Engineer: The target is the hydrogenase maturation factor HypA from the TACK group.

Target sequence: MHEFSTMYSIVQTVLEAAKERGADKVLEINLEVGRLTFLNPEQLEFAFKVISEGTIAEGAKLKIRSVEPKVRCLKCGYIGSGIYEGPEYHTLGLPLPVKCGRCGSMKVEFLEGRECKIKNISIWVKRECSLKAKPKNKEHEP

Starting minibinder sequence: NNPGPDDYRFRVFFDDDGDPLIIAARGDEPPRVRQLIGDEDVRLSEAEARAALAGNPEARAHRERLLQ

Predicted complex (target, then binder):
Amino acid sequence: MHEFSTMYSIVQTVLEAAKERGADKVLEINLEVGRLTFLNPEQLEFAFKVISEGTIAEGAKLKIRSVEPKVRCLKCGYIGSGIYEGPEYHTLGLPLPVKCGRCGSMKVEFLEGRECKIKNISIWVKRECSLKAKPKNKEHEP
Amino acid sequence: NNPGPDDYRFRVFFDDDGDPLIIAARGDEPPRVRQLIGDEDVRLSEAEARAALAGNPEARAHRERLLQ
């Protein structure tokens, strides 16, 4: 559910960027997905296959990199690793069990680990063959 | 159809804080650095590319791999 709507938004962004470059095919999509999104990579890949079908992104290699929690500790001032000690899924109504990697306090401010973003894409632009030369007397278009 | 050796391949690096950087490659030619500024795709000089890549380690690493 969340994976499908998330992937739809990603594919639309990829297609828009590819069209700006005149792309004939999208070859690869590199994503960063924070662990605290609880988005399932296998479901993201399935959603991608379905959503990309019939587009120039169909068959592109989808690479997903997991982003670990990074925090600012409100107790000791440490900026660094946040240690997640909860279940493999989102638990409604409960605070995220993330603690400071230095002192173990759960009084932390989240800096990274909740994002889902496109880092880069690889696209292909087909070179026109000279044997398909344009008509010489083509009219001007406004 | 599948990409051939003479086709252009572009890698577009997105940046939350700046304009996207583009590394363009074709065959054995040295990679070129471009930037999407507003609605224009601008080829960067070597000095401009060095400055832009200093702020984008992933794009710099990709360019270095292509140069090897």
């Amino acid at each position: 559910m969340h994976e499908f709507s998330t992937m739809y938004s990603i594919v639309q962004t990829v297609l828009e960027a590819a069209k700006e470059r005149g792309a004939d095919k999208v070859l690869e999509i590199n994503l960063e997905v924070g662990r605290l999104t609880f988005l399932n990579p296998e479901q993201l890949e399935f959603a991608f296959k379905v959503i990309s079908e019939g587009t120039i992104a169909e068959g592109a290699k989808l690479k997903i990199r997991s982003v670990e929690p990074k925090v600012r500790c409100l107790k000791c001032g440490y900026i660094g690793s946040g240690i997640y000690e909860g279940p493999e899924y989102h638990t409604l109504g409960l605070p995220l069990p993330v603690k400071c990697g230095r002192c173990g306090s759960m009084k932390v401010e989240f800096l990274e680990g909740r994002e889902c973003k496109i880092k880069n894409i690889s696209i292909w632009v087909k070179r026109e063959c000279s044997l398909k030369a344009k008509p010489k007397n083509k009219e001007h278009e406004p | 159809n599948n990409p051939g050796p003479d086709d252009y391949r572009f890698r577009v690096f997105f940046d939350d804080d700046g304009d996207p950087l583009i590394i363009a490659a074709r065959g054995d030619e040295p990679p070129r650095v471009r930037q999407l500024i507003g609605d224009e795709d601008v080829r960067l000089s070597e000095a401009e590319a060095r400055a832009a890549l200093a702020g984008n380690p992933e794009a710099r690493a990709h360019r270095e791999r292509l140069l090897q």

Analyst: All the structures and binding effects we discuss are computed predictions, not laboratory measurements.

Engineer: What is the net effect on binding when the starting binder takes the substitution N1D?

Analyst: No net effect is predicted, so the starting design remains the current lead. The loop asparagine only grazes the target's K25, W124 and K126. Aspartate packs against W124 and forms a salt bridge with K126, but a bridge at the chain's tip may be too exposed to add much.

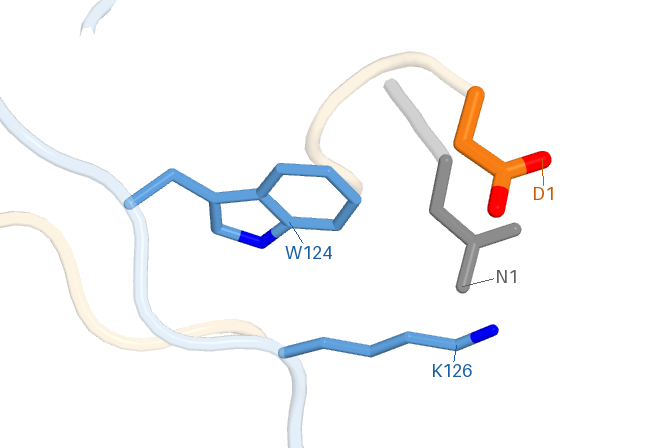
N1D, with the old side chain in gray, the new one in orange, and target residues W124 and K126 in blue. Here and below, any dashes link polar atoms that lie close in one sampled model; the text follows the consensus of the predictions, so the two can differ.

Engineer: Would the F14I mutant outcompete the current lead for the target?

Analyst: No, it is predicted to lose. In the binder's first strand, F14 rests against target residues A17, I118, N120 and I121. Isoleucine keeps the backbone hydrogen bond to the target's K119 but packs only against I118, so it probably covers this surface less well than the ring.

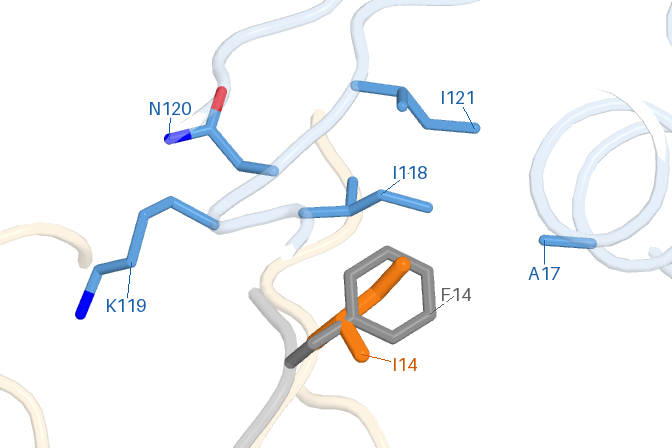
F14I beside target residues A17, I118, K119, N120 and I121.

Engineer: Should V12W be avoided?

Analyst: Yes, predicted binding drops. This first-strand valine pairs its backbone with the target's I121 and packs against it. Tryptophan does both and also reaches target residues A17, R21 and P135. However, the binder's D7, F14 and E58 lose contacts with the target's R127, A17 and K119, respectively, suggesting that the bulk disturbs the wider fit.

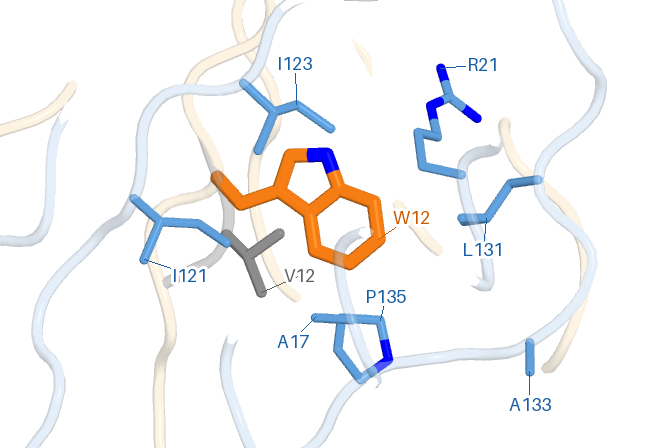
V12W with target residues including A17, R21, I121 and P135.

Engineer: What happens to binding if we go with D16L?

Analyst: It is predicted to get much weaker. D16, in a binder loop, forms a salt bridge with the target's K117. Leucine has no charge to offer that lysine, and the mutant cannot be placed reliably on the target.

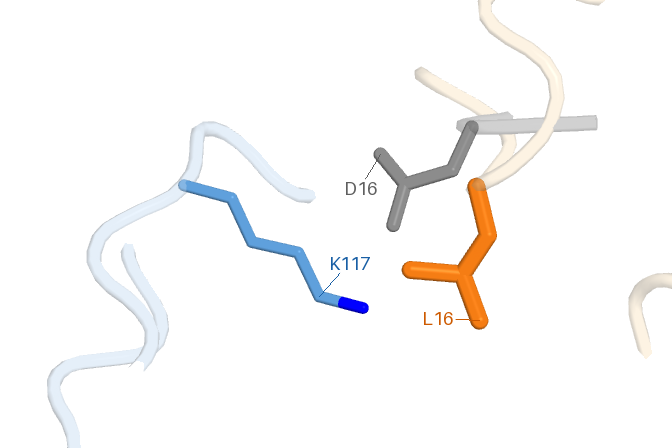
D16L beside target residue K117.

Engineer: Claim: the D16W mutant and the current lead bind about equally. True or false?

Analyst: False; the mutant is expected to bind far worse, and its position is again uncertain. Two quite different hydrophobic side chains fare alike, which points to the lost pairing with the target's K117.

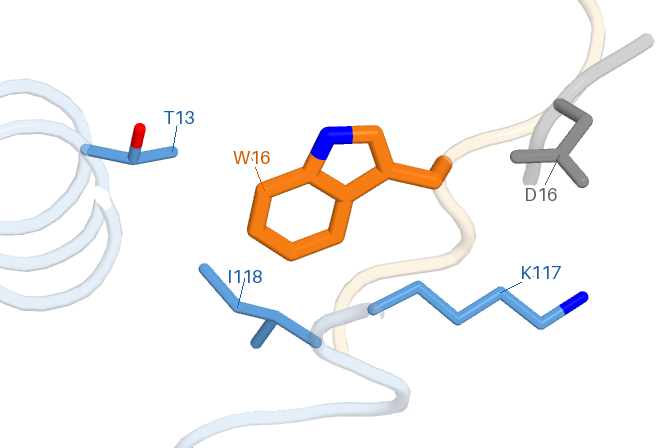
D16W laid onto the current lead's pose, with target residues T13, K117 and I118.

Engineer: What is the net effect of R26L?

Analyst: A large net loss in predicted binding. The binder's loop residue R26 sits near the target's R127, so removing a positive charge might seem helpful. Yet the mutant has no dependable binding pose, and the contacts do not explain why.

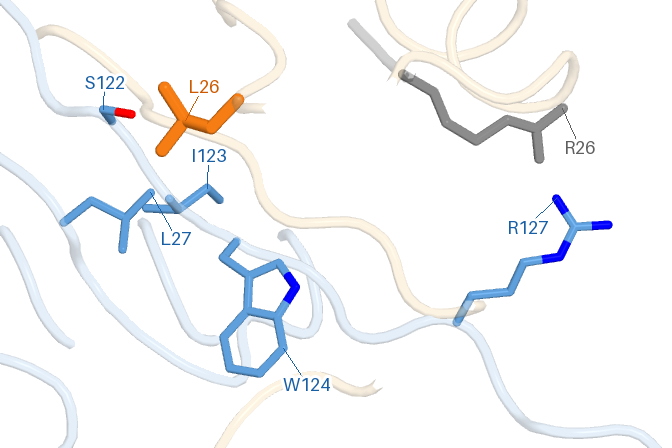
R26L overlaid on the current lead's pose, with target residues including W124 and R127.

Engineer: Would F14E outcompete the current lead?

Analyst: No, it is predicted to lose by a wide margin, with no clear placement on the target. Glutamate would put a charge where the ring meets the target's A17, I118 and I121, and shedding water there is probably costly.

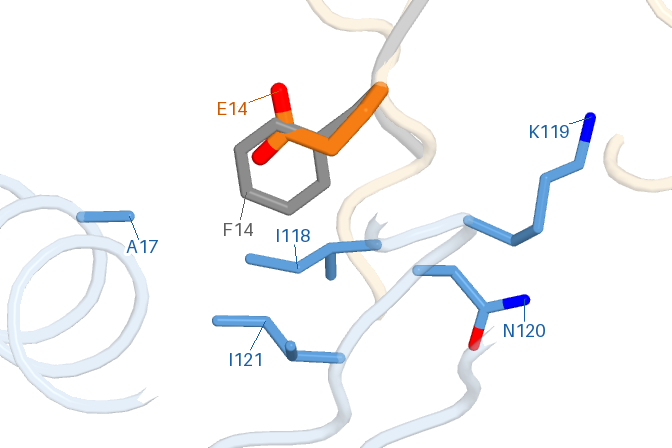
F14E laid onto the current lead's pose, with target residues including A17, I118 and I121.

Engineer: Should we avoid F13L?

Analyst: Yes, computed binding drops sharply. F13, in the first strand, lies against the target's N120. Leucine is also hydrophobic, yet leaves the pose unresolved. The flat ring may suit that amide or support the binder's own fold.

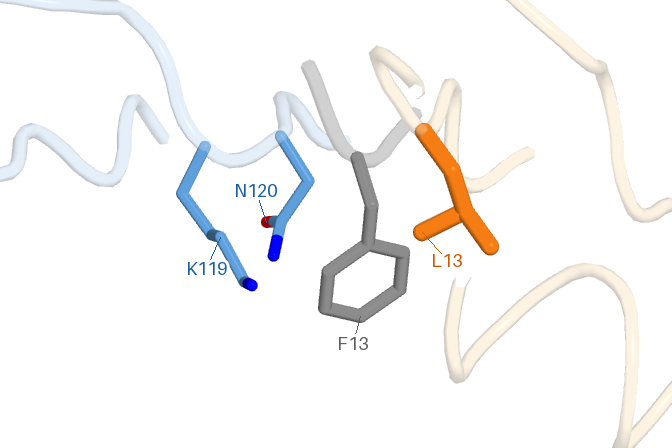
F13L beside target residues K119 and N120.

Engineer: What happens to binding with D41P?

Analyst: It gets far weaker in the prediction, and no reliable complex emerges. D41, in the binder's fourth strand, touches the target's R21 and forms a salt bridge with it. Proline removes the charge and could also distort the strand.

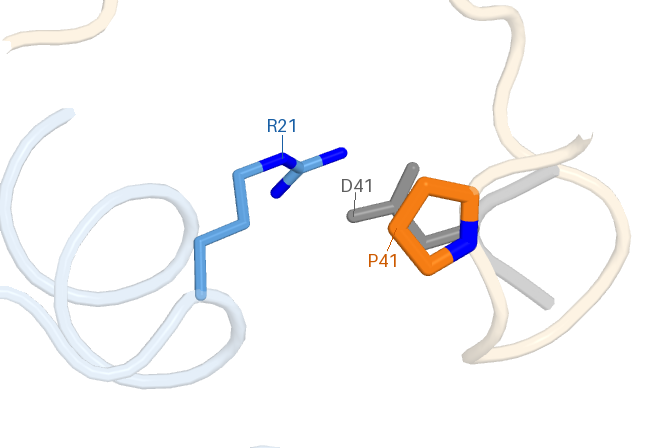
D41P beside target residue R21.

Engineer: Claim: R26M binds about as well as the current lead. True or false?

Analyst: False; it is predicted to bind far worse. Flexible methionine, like leucine, removes the charge near the target's R127 and gives no trustworthy pose. Perhaps this loop needs arginine for reasons within the binder.

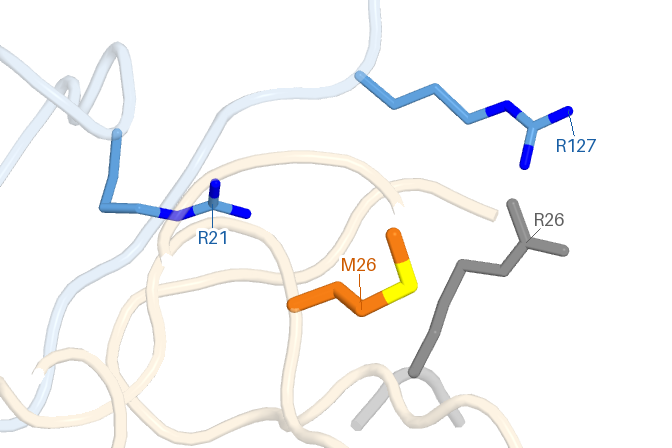
R26M overlaid on the current lead's pose, with target residues R21 and R127.

Engineer: What is the net effect of switching to E58N?

Analyst: A large predicted loss. E58 reaches from the binder's second helix to form a salt bridge with the target's K119. Asparagine is shorter and neutral, so losing that bridge is a plausible cause, though the mutant's contacts are too uncertain to read.

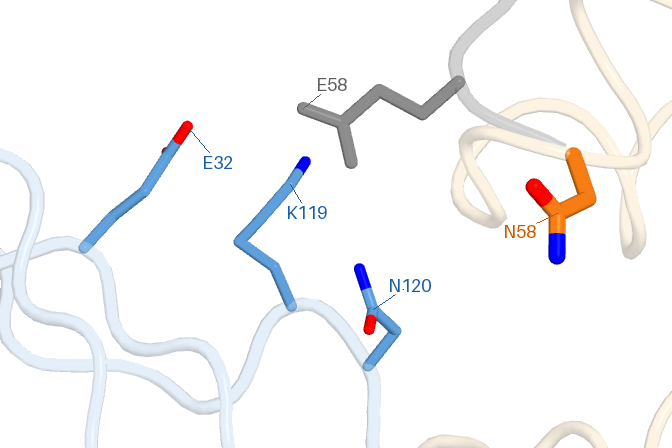
E58N laid onto the current lead's pose, with target residues E32, K119 and N120.

Engineer: Would D41A beat the current lead for the target?

Analyst: No, it is expected to lose heavily, with no settled pose. Alanine is easier on a strand than proline, so the shared problem is probably the missing acid opposite the target's R21.

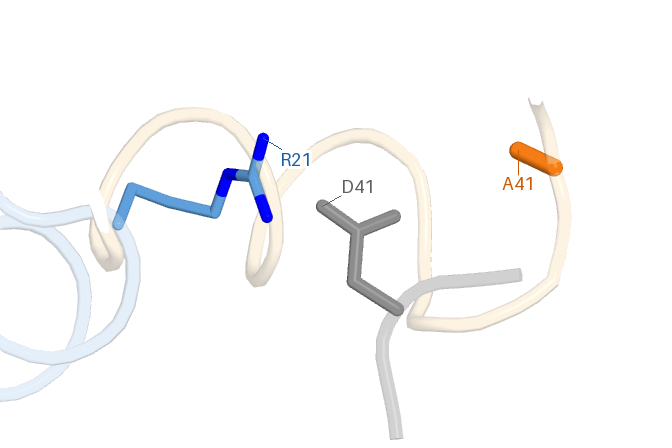
D41A overlaid on the current lead's pose, with target residue R21.

Engineer: Should Y8W be avoided?

Analyst: No, it boosts predicted binding, and this mutant becomes the current lead. Both first-strand residues make the same backbone hydrogen bond with the target's V125. Elsewhere, the binder's D6 gains a salt bridge with the target's R127, which no longer sits close to the binder's R26. The benefit may therefore come indirectly, through better arranged charges.

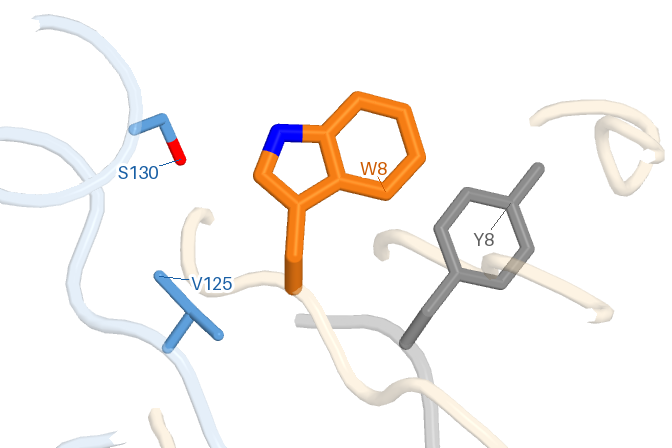
Y8W beside target residues V125 and S130.

Engineer: What happens to binding if we add R11Y?

Analyst: It is predicted to get much weaker. R11, in the first strand, forms a salt bridge with the target's E28, and both hydrogen bonds to and lies against the target's N120. Tyrosine trades all that for packing against the target's S122, apparently a poor exchange.

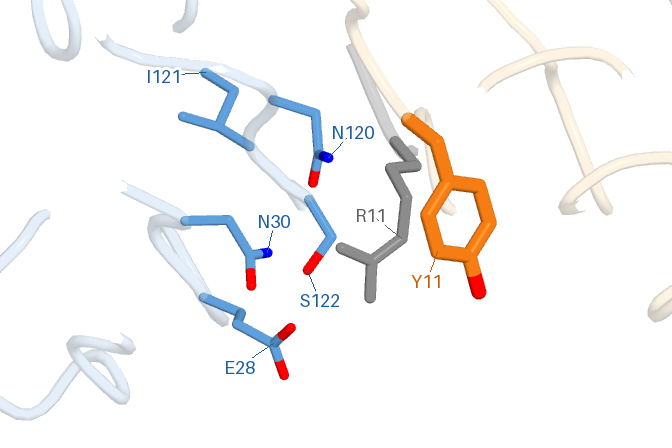
R11Y with target residues including E28, N120 and S122.

Engineer: Claim: the F14A mutant and the current lead bind about equally. True or false?

Analyst: False; modelled binding is far worse. Alanine keeps only the backbone bond to the target's K119, and the binder shifts. Its N2 gains a hydrogen bond to the target's K25, but its D6 and D16 lose their salt bridges. The ring seems to help seat the whole binder.

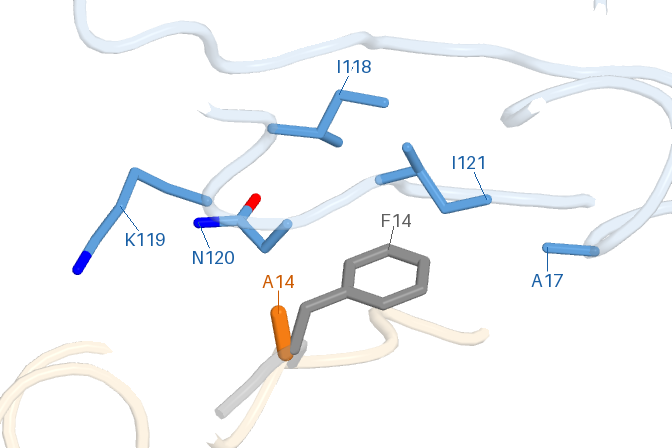
F14A beside target residues A17, I118, K119, N120 and I121.

Engineer: What is the net effect of R11S?

Analyst: A large loss in computed binding. Serine hydrogen bonds to the target's S122 but gives up E28 and N120. Together with tyrosine, it suggests that this site needs arginine's charge and reach, and that polarity alone is not enough.

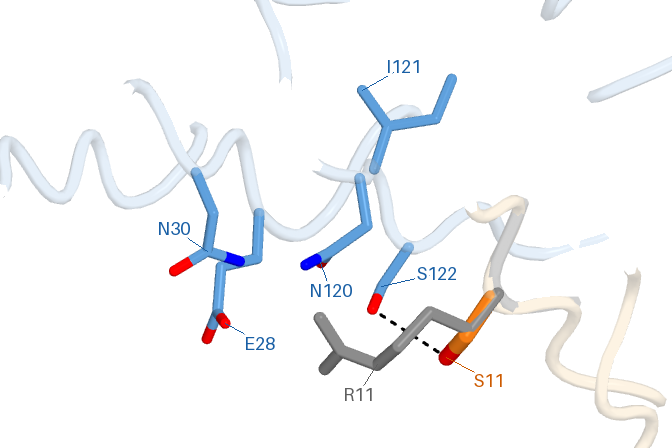
R11S with target residues including E28, N120 and S122.

Engineer: Would R34F outcompete the current lead?

Analyst: Yes, it is predicted to, and it becomes the current lead, retaining Y8W. R34, in the third strand, has no consistent target contact. Phenylalanine settles against the target's L131, as the binder's F10 now does too. That hydrophobic cluster appears to outweigh the loss of the binder's D6 salt bridge and of F14's contacts with the target's A17 and I121.

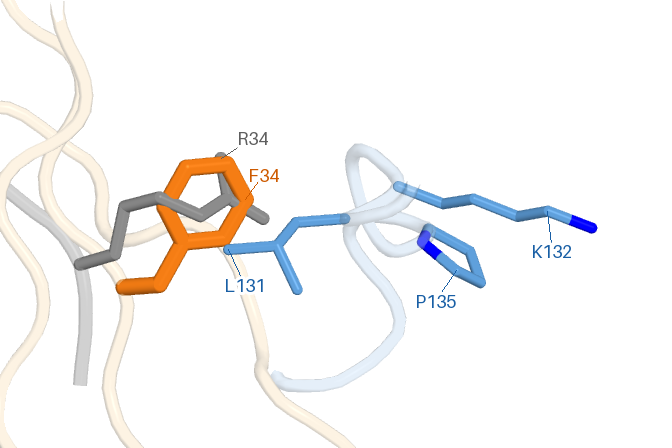
R34F beside target residues L131, K132 and P135.

Engineer: Should we avoid F10Y?

Analyst: Not necessarily; it is predicted to be neutral, and the current lead stays. Tyrosine preserves this first-strand position's backbone bond to the target's I123 and its packing against R21, I123 and V125. It loses the target's C129 and L131 at little apparent cost.

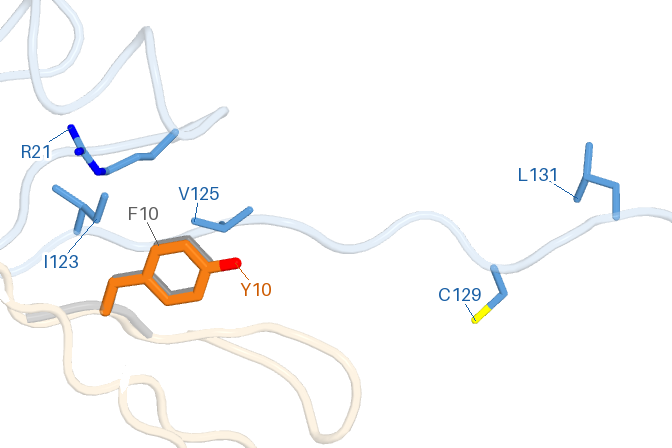
F10Y among target residues R21, I123, V125, C129 and L131.

Engineer: What happens to binding if we go with F34M?

Analyst: Predicted binding is roughly unchanged, so F34 stays. Methionine also rests against the target's L131, while the binder's W8 and D41 gain packing with the target's L131 and R21, respectively. Position 34 seems to need hydrophobic contact more than a ring.

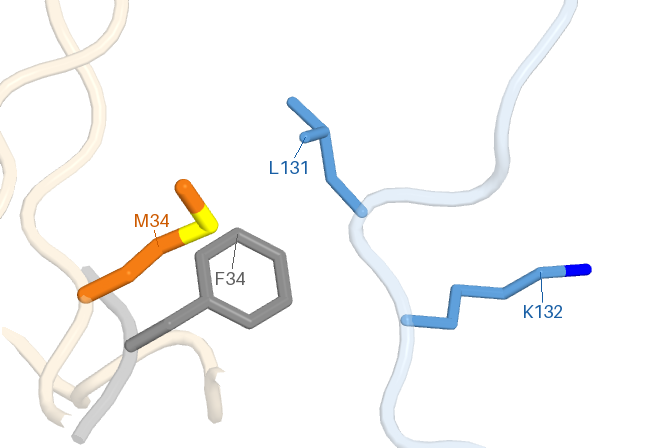
F34M beside target residues L131 and K132.

Engineer: Which design is best overall?

Analyst: Y8W+R34F, which is predicted to bind far better than the start and has a confidently modelled interface.

Its sequence: NNPGPDDWRFRVFFDDDGDPLIIAARGDEPPRVFQLIGDEDVRLSEAEARAALAGNPEARAHRERLLQ

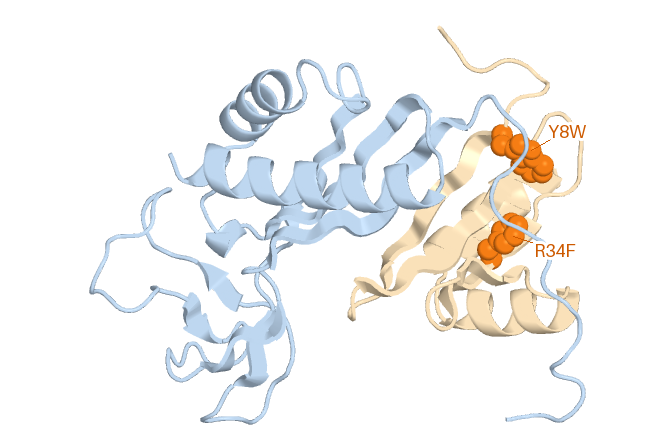
The whole final complex, with the target pale blue, the binder pale orange, and the Y8W+R34F side chains as orange spheres.

Engineer: What does this target want from a binder?

Analyst: The predictions favor a binder strand whose positions 8, 10, 12 and 14 pair backbones with the target's V125, I123, I121 and K119. Along it they prefer tryptophan at 8, phenylalanine or tyrosine at 10, compact valine at 12, and phenylalanine at 13 and 14. At binder position 34, phenylalanine or methionine suits the target's L131.

They also favor charge pairs joining the binder's R11, D16 and D41 to the target's E28, K117 and R21. The binder's R26 and E58 look worth keeping, although neither makes a favorable target contact in the final design. The predictions argue against neutralizing any of those five charges, crowding position 12, or removing the rings at 13 and 14.